# A nanobody against the Acidianus nickel-responsive regulator

An arginine on a loop marks this site on the nickel-responsive regulator from Acidianus, with helical hydrophobic and acidic residues nearby. All structures and binding effects described here were predicted by a model and are not experimental findings.

Target sequence: MSAEKISVSIPRDLLEQLEKFMKKSSVMDRSKIFQIALRNFLDENLSEDKEVTGIINIIYNEDSTGDITKVQHEKLISIISTLHIHLNEKECMEAIAVKGKKKELIDLALILSQIRGVKKVKLLTYNENEK

Starting nanobody: QVQLQESGGGLVQAGGSLRLSCKASGIISEEDRVTWYRQAPGKERELVALIADEENPYTVDSVKGRFTISRDNVQNTVYLEMNNLKPEDTAVYYCNANDREDDEEYWGQGTQVTVSS

Structure prediction before any mutation:
């Protein structure tokens, strides 16, 4: 399988973190790390015009709840169930089981990740006919 | 250290336009989140628009199609273009910048927008 060479620009501090990681782990080179990161990004973010079932995992400061709720209500998705966890007095974690078009779920996850006080968002989707 | 200054508010008639600016005194990277909020008298502060990069702006439904958020990294400034203004848009508008990496956040002092009927 042939590989193509590309050039990218990344912030210096991110490059320093990458280089520190590679020094601690002799089994991973730069190319493999980028391939893993790119595959994960594409798996999470390729848009489709298909109904899927998914789970949105979100970690956030509780003072962001109003903004998160507002954004969720503006998207046309069906919430199946929600697991809510207070991690501590200030931070919450939720797993939100949802059904909707994959495009809408990806857009929602992206917007949520940009809200003030949101620390992490991950989206897992499943489409029975994807393979 | 980042300091934010809003400008561009004022009194405008319904249907009019204003352009708000949020200028940062420190370095704002393309990956920092910038959010416009507004607070009308007697109401809670509410999200209006956000931008993390130039290609993925977001505006809430109540202002969608009327407000546009944009970023000028050369001027180190984020803009909120406000068109077809309505009396219910009357509020103090604040910008907020939030660093993804270290949870640092910064608020401006706010700029008053008053829309007369």
């Amino acid at each position: 399988m042939s590989a193509e060479k590309i050039s990218v620009s990344i912030p210096r501090d991110l490059l320093e973190q990458l280089e520190k990681f590679m020094k601690k782990s002799s089994v991973m080179d730069r190319s493999k790390i980028f391939q893993i990161a790119l595959r994960n990004f594409l798996d999470e973010n390729l848009s489709e015009d298909k109904e899927v079932t998914g789970i949105i995992n979100i970690i956030y400061n509780e003072d962001s709840t109003g903004d998160i709720t507002k954004v969720q209500h503006e998207k046309l998705i069906s919430i199946i169930s929600t697991l809510h966890i207070h991690l501590n007095e200030k931070e919450c974690m939720e797993a939100i089981a949802v059904k909707g078009k994959k495009k809408e779920l990806i857009d929602l996850a992206l917007i949520l990740s940009q809200i003030r006080g949101v620390k992490k968002v991950k989206l897992l989707t499943y489409n029975e006919n994807e393979k | 250290q980042v300091q934010l200054q809003e400008s561009g508010g004022g009194l405008v008639q319904a249907g009019g336009s204003l352009r708000l600016s949020c200028k940062a005194s420190g370095i704002i990277s393309e990956e920092d989140r910038v959010t416009w909020y507004r607070q009308a008298p007697g109401k809670e502060r509410e999200l209006v628009a956000l931008i993390a990069d130039e290609e993925n702006p977001y505006t809430v439904d109540s202002v969608k199609g009327r407000f546009t958020i944009s970023r000028d990294n050369v001027q180190n400034t984020v803009y909120l273009e406000m068109n077809n203004l309505k009396p219910e848009d009357t509020a103090v508008y604040y910008c907020n910048a939030n660093d993804r990496e270290d949870d640092e956040e910064y608020w401006g002092q706010g700029t008053q927008v008053t829309v007369s009927s």

Numbering is sequential along each chain, with no antibody scheme. The arginine, target R116, was initially touched by binder Y37, N96, E105 and W107. Each variant was built on the best design so far and compared with it.

## CDR2 and the target's helices

The first change evaluated was L50→R, and the resulting nanobody was predicted to bind more loosely than the starting design. Binder L50, in CDR2, had rested on target Q114 and I115. The variant could not be placed reliably, but a long, charged side chain probably suited that partly hydrophobic spot poorly.

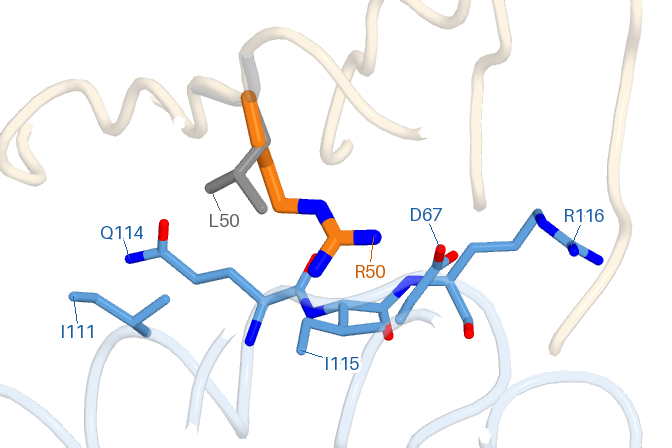
L50→R, overlaid on the earlier pose, with the old side chain in gray, the new one in orange and target residues including Q114, I115 and R116 in blue. These views use one predicted model apiece and draw its polar contacts as dashes; the text counts only contacts that most of the models share.

With Y58→S, the binder's modelled hold on the target loosened. This CDR2 tyrosine had lain against target V71 and I111 and hydrogen-bonded to target E74. No dependable pose emerged, though serine was presumably too small to span those residues.

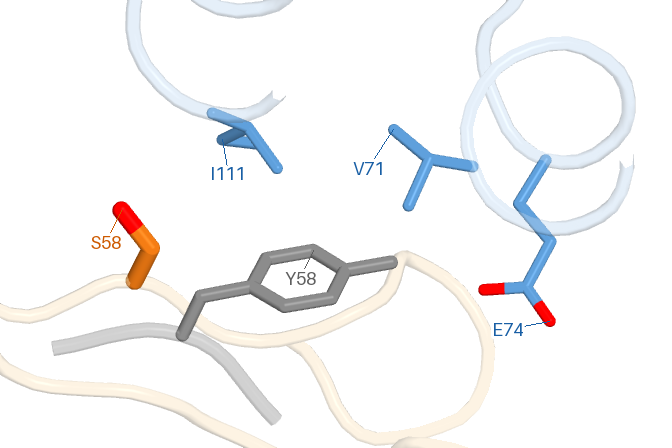
Y58→S with target V71, E74 and I111.

The variant carrying R33→S and A52→G was assessed next, and its predicted binding was on par with that of the starting design. Binder R33, in CDR1, had hydrogen-bonded to the backbone of target I115 and V118, and both it and binder A52 had touched target Q114. The old contacts did not explain the tie, and the uncertain pose made it weak evidence that either residue was dispensable. Neither change was kept.

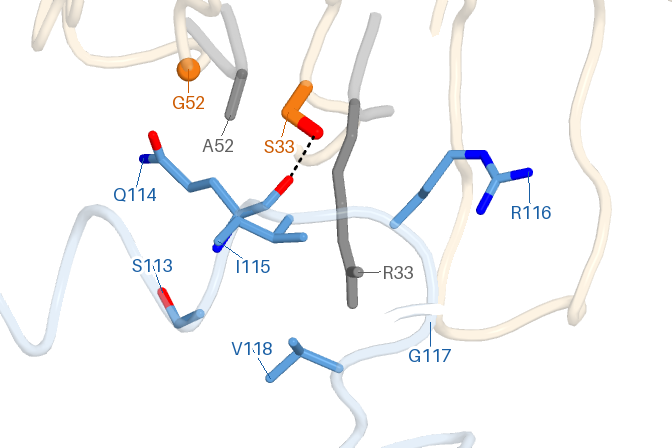
R33→S and A52→G beside target S113 through V118.

When Y58→R and D103→S were introduced together, predicted binding weakened. They removed the binder's aromatic ring from beside target V71 and I111, along with the CDR3 acid that had paired with target K119. Either could have been responsible, and the model offered no trustworthy placement.

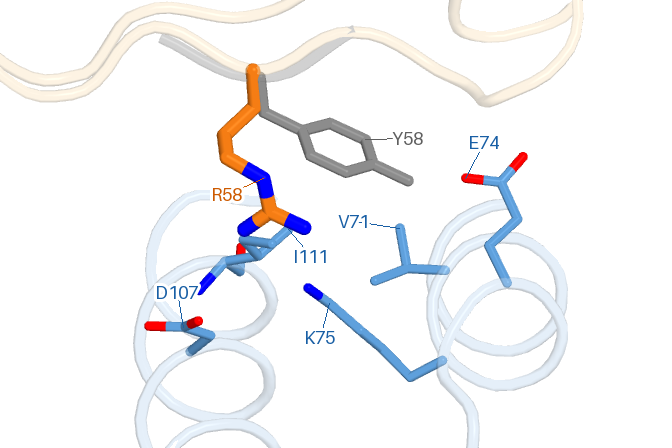
Y58→R, overlaid on the earlier pose, with target V71, E74, D107 and I111.

## CDR3 at the arginine

E105→R was evaluated alone and gave a looser binder in the prediction. Binder E105, in CDR3, had formed a salt bridge with target R116. The new pose was uncertain, but exchanging an attraction for two neighboring positive charges was a plausible cause.

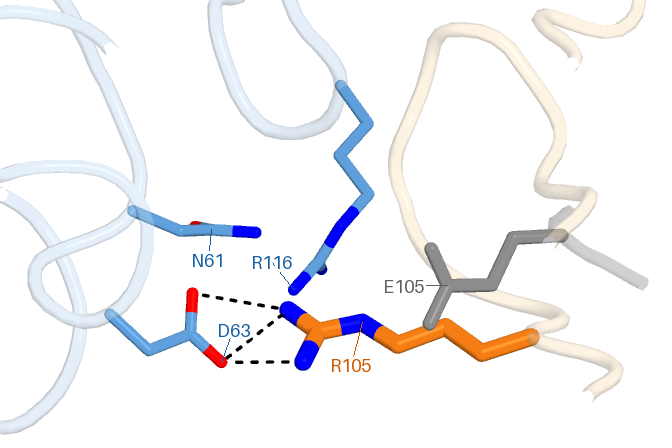
E105→R with target N61, D63 and R116.

## The helical patch and its edges

With Y58→K, the computed hold on the target slackened. Lysine could in principle have paired with target E74, but it offered no flat ring to cover target V71 and I111. That explanation remained an inference, since the variant had no reliable pose.

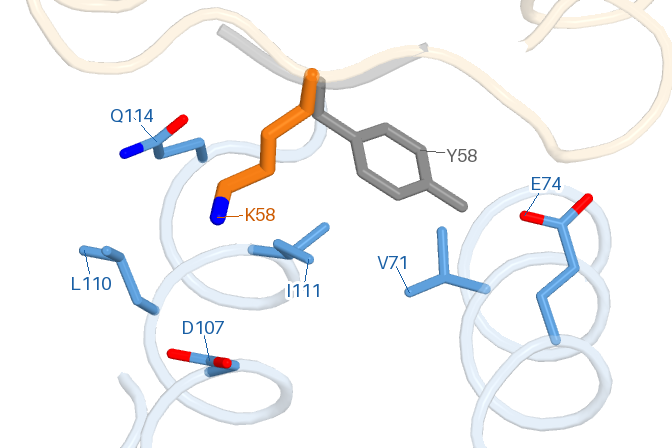
Y58→K, overlaid on the earlier pose, with target residues including V71, E74 and I111.

The Y58→L variant was assessed next, and its predicted binding was weaker than that of the starting design. Leucine was hydrophobic but lacked the tyrosine's reach, flat face and hydroxyl. Its placement was also unresolved, yet the result suggested that hydrophobicity alone did not satisfy target V71 and I111.

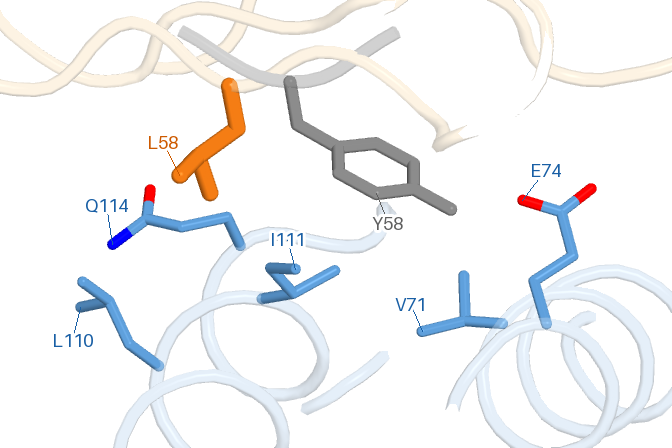
Y58→L with target residues including V71, E74 and I111.

When N56→R and E105→D were introduced, predicted binding improved. In CDR2, binder N56 had touched target L110, whereas the arginine reached a salt bridge with target D107. In CDR3, the shorter acid kept the bridge to target R116 and also packed against it.

Elsewhere, binder R33 gained contact with target I115, binder D53 met target L110, and binder R100 hydrogen-bonded to the backbone of target S113, while binder D103 lost its bridge to target K119. Better charge pairing may have helped, but neither change could be credited alone. Both were carried forward.

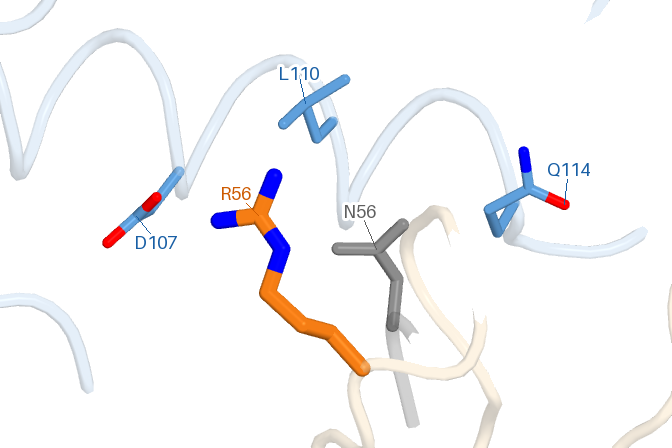
N56→R with target D107, L110 and Q114.

The pair evaluated next was I51→R and D53→E, and the resulting binder was predicted to be about as tight as the best design so far. Binder position 51 only grazed target Q114 with either side chain. At binder position 53, glutamate gave up the aspartate's contact with target L110 and found no steady partner. Both CDR2 positions seemed peripheral in this pose, and the changes were not kept.

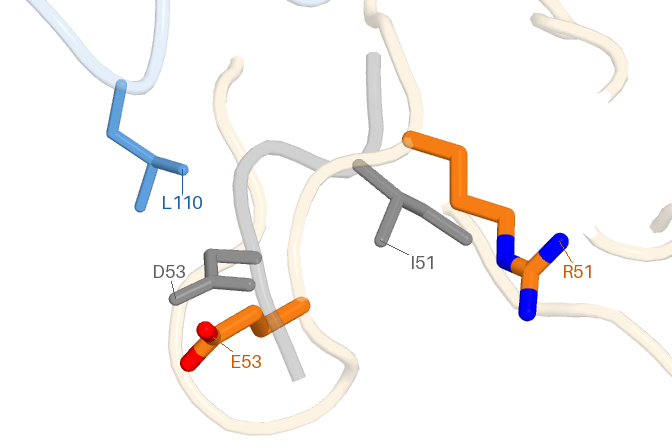
I51→R and D53→E with target L110.

With I51→L and R56→L, the modelled hold was essentially unchanged. Binder L51 remained marginal to target Q114. Binder L56 exchanged the salt bridge with target D107 for packing against that residue, L110 and I111, while binder D53 lost touch with target L110. Nonpolar contact may have compensated for the missing charge pair. The best design so far stayed in place.

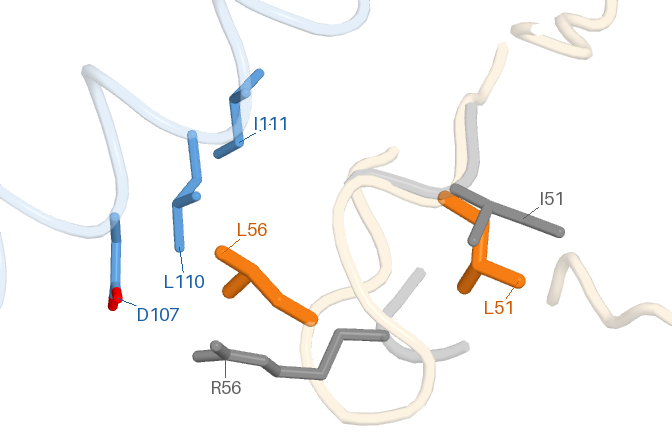
I51→L and R56→L with target D107, L110 and I111.

## Around the target loop

The variant with R100→N and D105→N was assessed, and its predicted binding was far weaker than that of the best design so far. Binder R100 had hydrogen-bonded to target Q114 and the backbone of target S113, and binder D105 had paired with target R116. Asparagine lacked the reach of the first and the charge of the second. Both losses may have mattered, but they came together and left no credible pose to inspect.

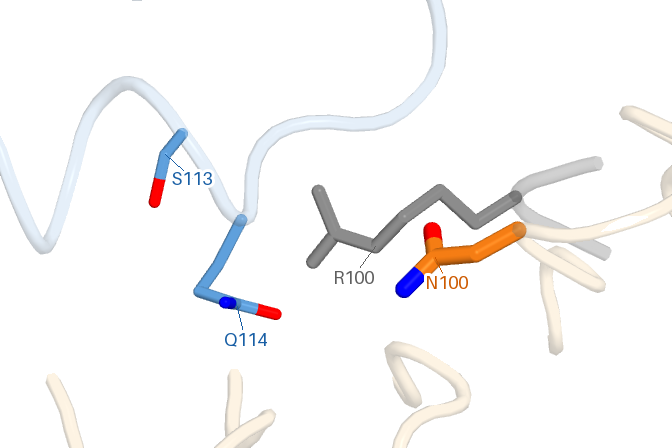
R100→N, overlaid on the earlier pose, with target S113 and Q114.

When L50→R and D105→A were introduced, predicted binding fell sharply. Binder L50 had by then been nestled against target I111, Q114 and I115, and alanine at binder position 105 could not form a salt bridge with target R116. The model could not settle on a placement. L50→R had already been unfavorable alone, so the loss of the acid could not take all the blame.

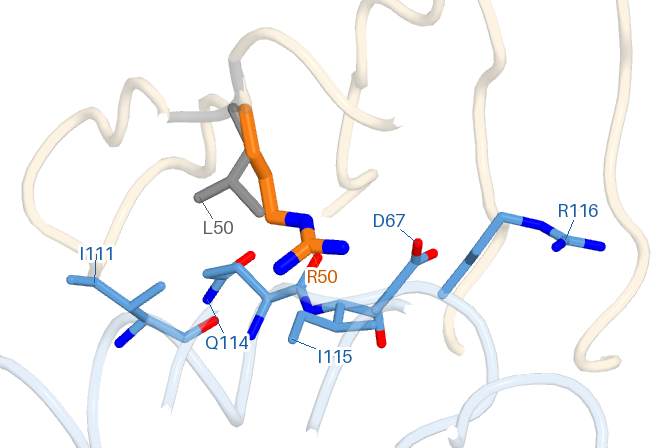
L50→R, overlaid on the earlier pose, with target residues including I111, Q114 and I115.

N98→W was evaluated alone, and the resulting binder was predicted to be tighter than the best design so far. In CDR3, binder N98 had touched only target R116, whereas tryptophan lay along target R116, G117, V118 and K119. Its broad ring probably suited a loop where glycine left the backbone accessible.

Binder D103 also formed salt bridges with target K90 and K119, and binder A52 packed against target Q114. Binder R33 lost its contact with target I115 and its backbone hydrogen bonds to I115 and V118. The tryptophan was carried forward.

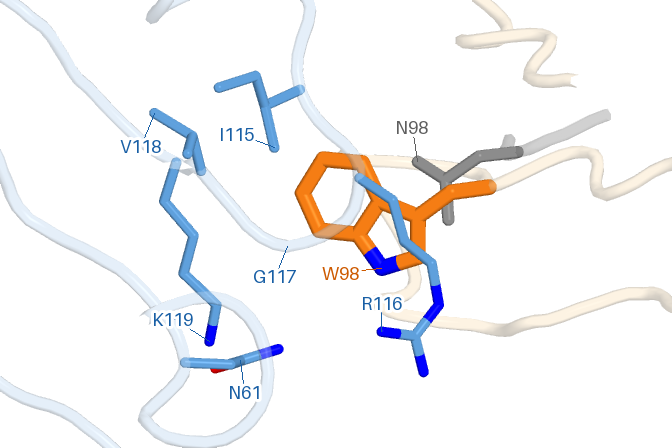
N98→W with target N61 and I115 through K119.

## CDR2 beside the helical glutamine

With A52→G and P57→T, the predicted hold on the target tightened. Binder G52 only brushed target Q114, which the alanine had packed against, and binder position 57 had no steady target contact before or after. However, binder D53 gained hydrogen bonds to target Q114, and binder R33 gained one to that residue's backbone. Binder D105 no longer packed against target R116 but kept its salt bridge.

Removing a methyl group and a rigid proline may have let CDR2 settle around the glutamine. A52→G had appeared earlier only alongside R33→S, so neither change was ever isolated. Both were carried forward.

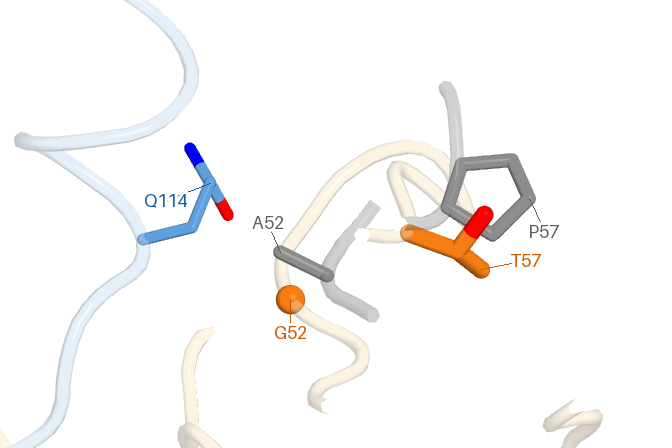
A52→G and P57→T with target Q114.

The R56→Y and Y58→F variant was assessed, and its computed binding was level with that of the best design so far. Binder R56 now lay against target L110 and Q114, no longer bridging to D107, and tyrosine added contact with target I111. Binder F58 kept the packing on target V71 and I111 but lost the hydrogen bond to E74, and binder D53 lost one to target Q114. The ring at position 58 thus seemed more important than its hydroxyl, although the second change could have masked a cost. Neither was adopted.

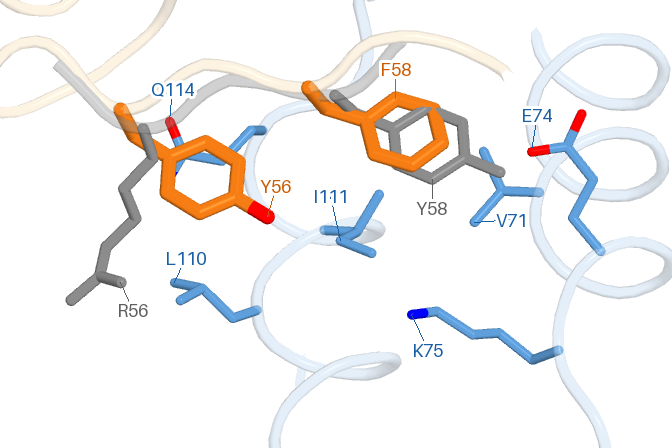
R56→Y and Y58→F with target residues including V71, E74, L110, I111 and Q114.

## Charges facing the loop and helices

When D53→E and N96→D were introduced, predicted binding stayed about the same. Binder E53 kept only the backbone hydrogen bond with target Q114. Binder N96, in CDR3, had scarcely reached target R116, and aspartate formed a salt bridge with it. Meanwhile, binder W98 lost contact with target V118 and K119, and binder R33 moved its backbone bonding from target Q114 to I115 and V118. Gains and losses apparently offset each other, and the pair was not kept.

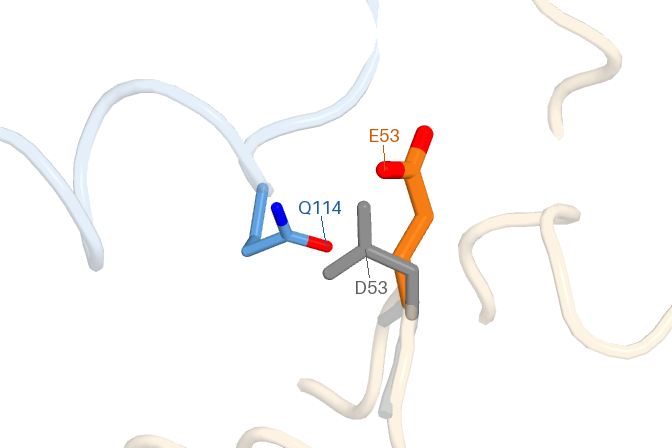
D53→E with target Q114.

Y58→R was evaluated alone, and the resulting binder was predicted to be far looser than the best design so far. The arginine still touched target I111 and formed a salt bridge with target D107, while binder E46, in the framework, paired with target K70. Gone were the tyrosine's contacts with target V71 and E74. The new charge pairs apparently could not replace an aromatic ring across this patch.

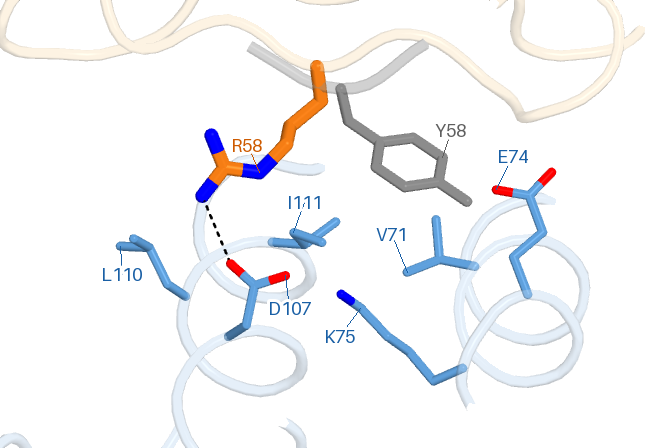
Y58→R with target residues including V71, E74, D107 and I111.

## The resulting complex

The best design overall carried A52→G, N56→R, P57→T, N98→W and E105→D. It was predicted to bind far better than the starting nanobody, with moderate confidence in the modelled interface.

Final nanobody: QVQLQESGGGLVQAGGSLRLSCKASGIISEEDRVTWYRQAPGKERELVALIGDEERTYTVDSVKGRFTISRDNVQNTVYLEMNNLKPEDTAVYYCNAWDREDDEDYWGQGTQVTVSS

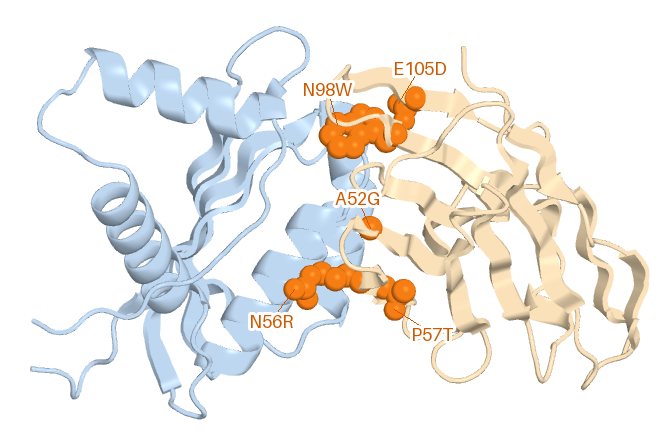
The whole final complex, with the target in pale blue, the binder in pale orange and side chains that differ from the start as orange spheres.

## What this target wants from a binder

The predictions favored an aromatic ring at binder position 58 over target V71 and I111, leucine at binder position 50 against target Q114 and I115, and tryptophan at binder position 98 along the target loop from R116 to K119. They also favored an acid at binder position 105 facing target R116. Binder R100 and D103 made polar contacts around target K119, though neither was changed alone.

Around target Q114, the favored CDR2 combined G52 and T57, with hydrogen bonds from binder D53 and R33. Binder position 56 appeared tolerant of arginine, leucine or tyrosine in paired changes. Framework Y37 and L47 against target D67, and V60 and D61 against target E74, completed the interface but were never varied.

The predictions argued against serine, leucine or a basic residue at binder position 58, arginine at position 50, and reversing or probably even removing the negative charge at position 105. They gave no reason to trade aromatic packing for an extra salt bridge.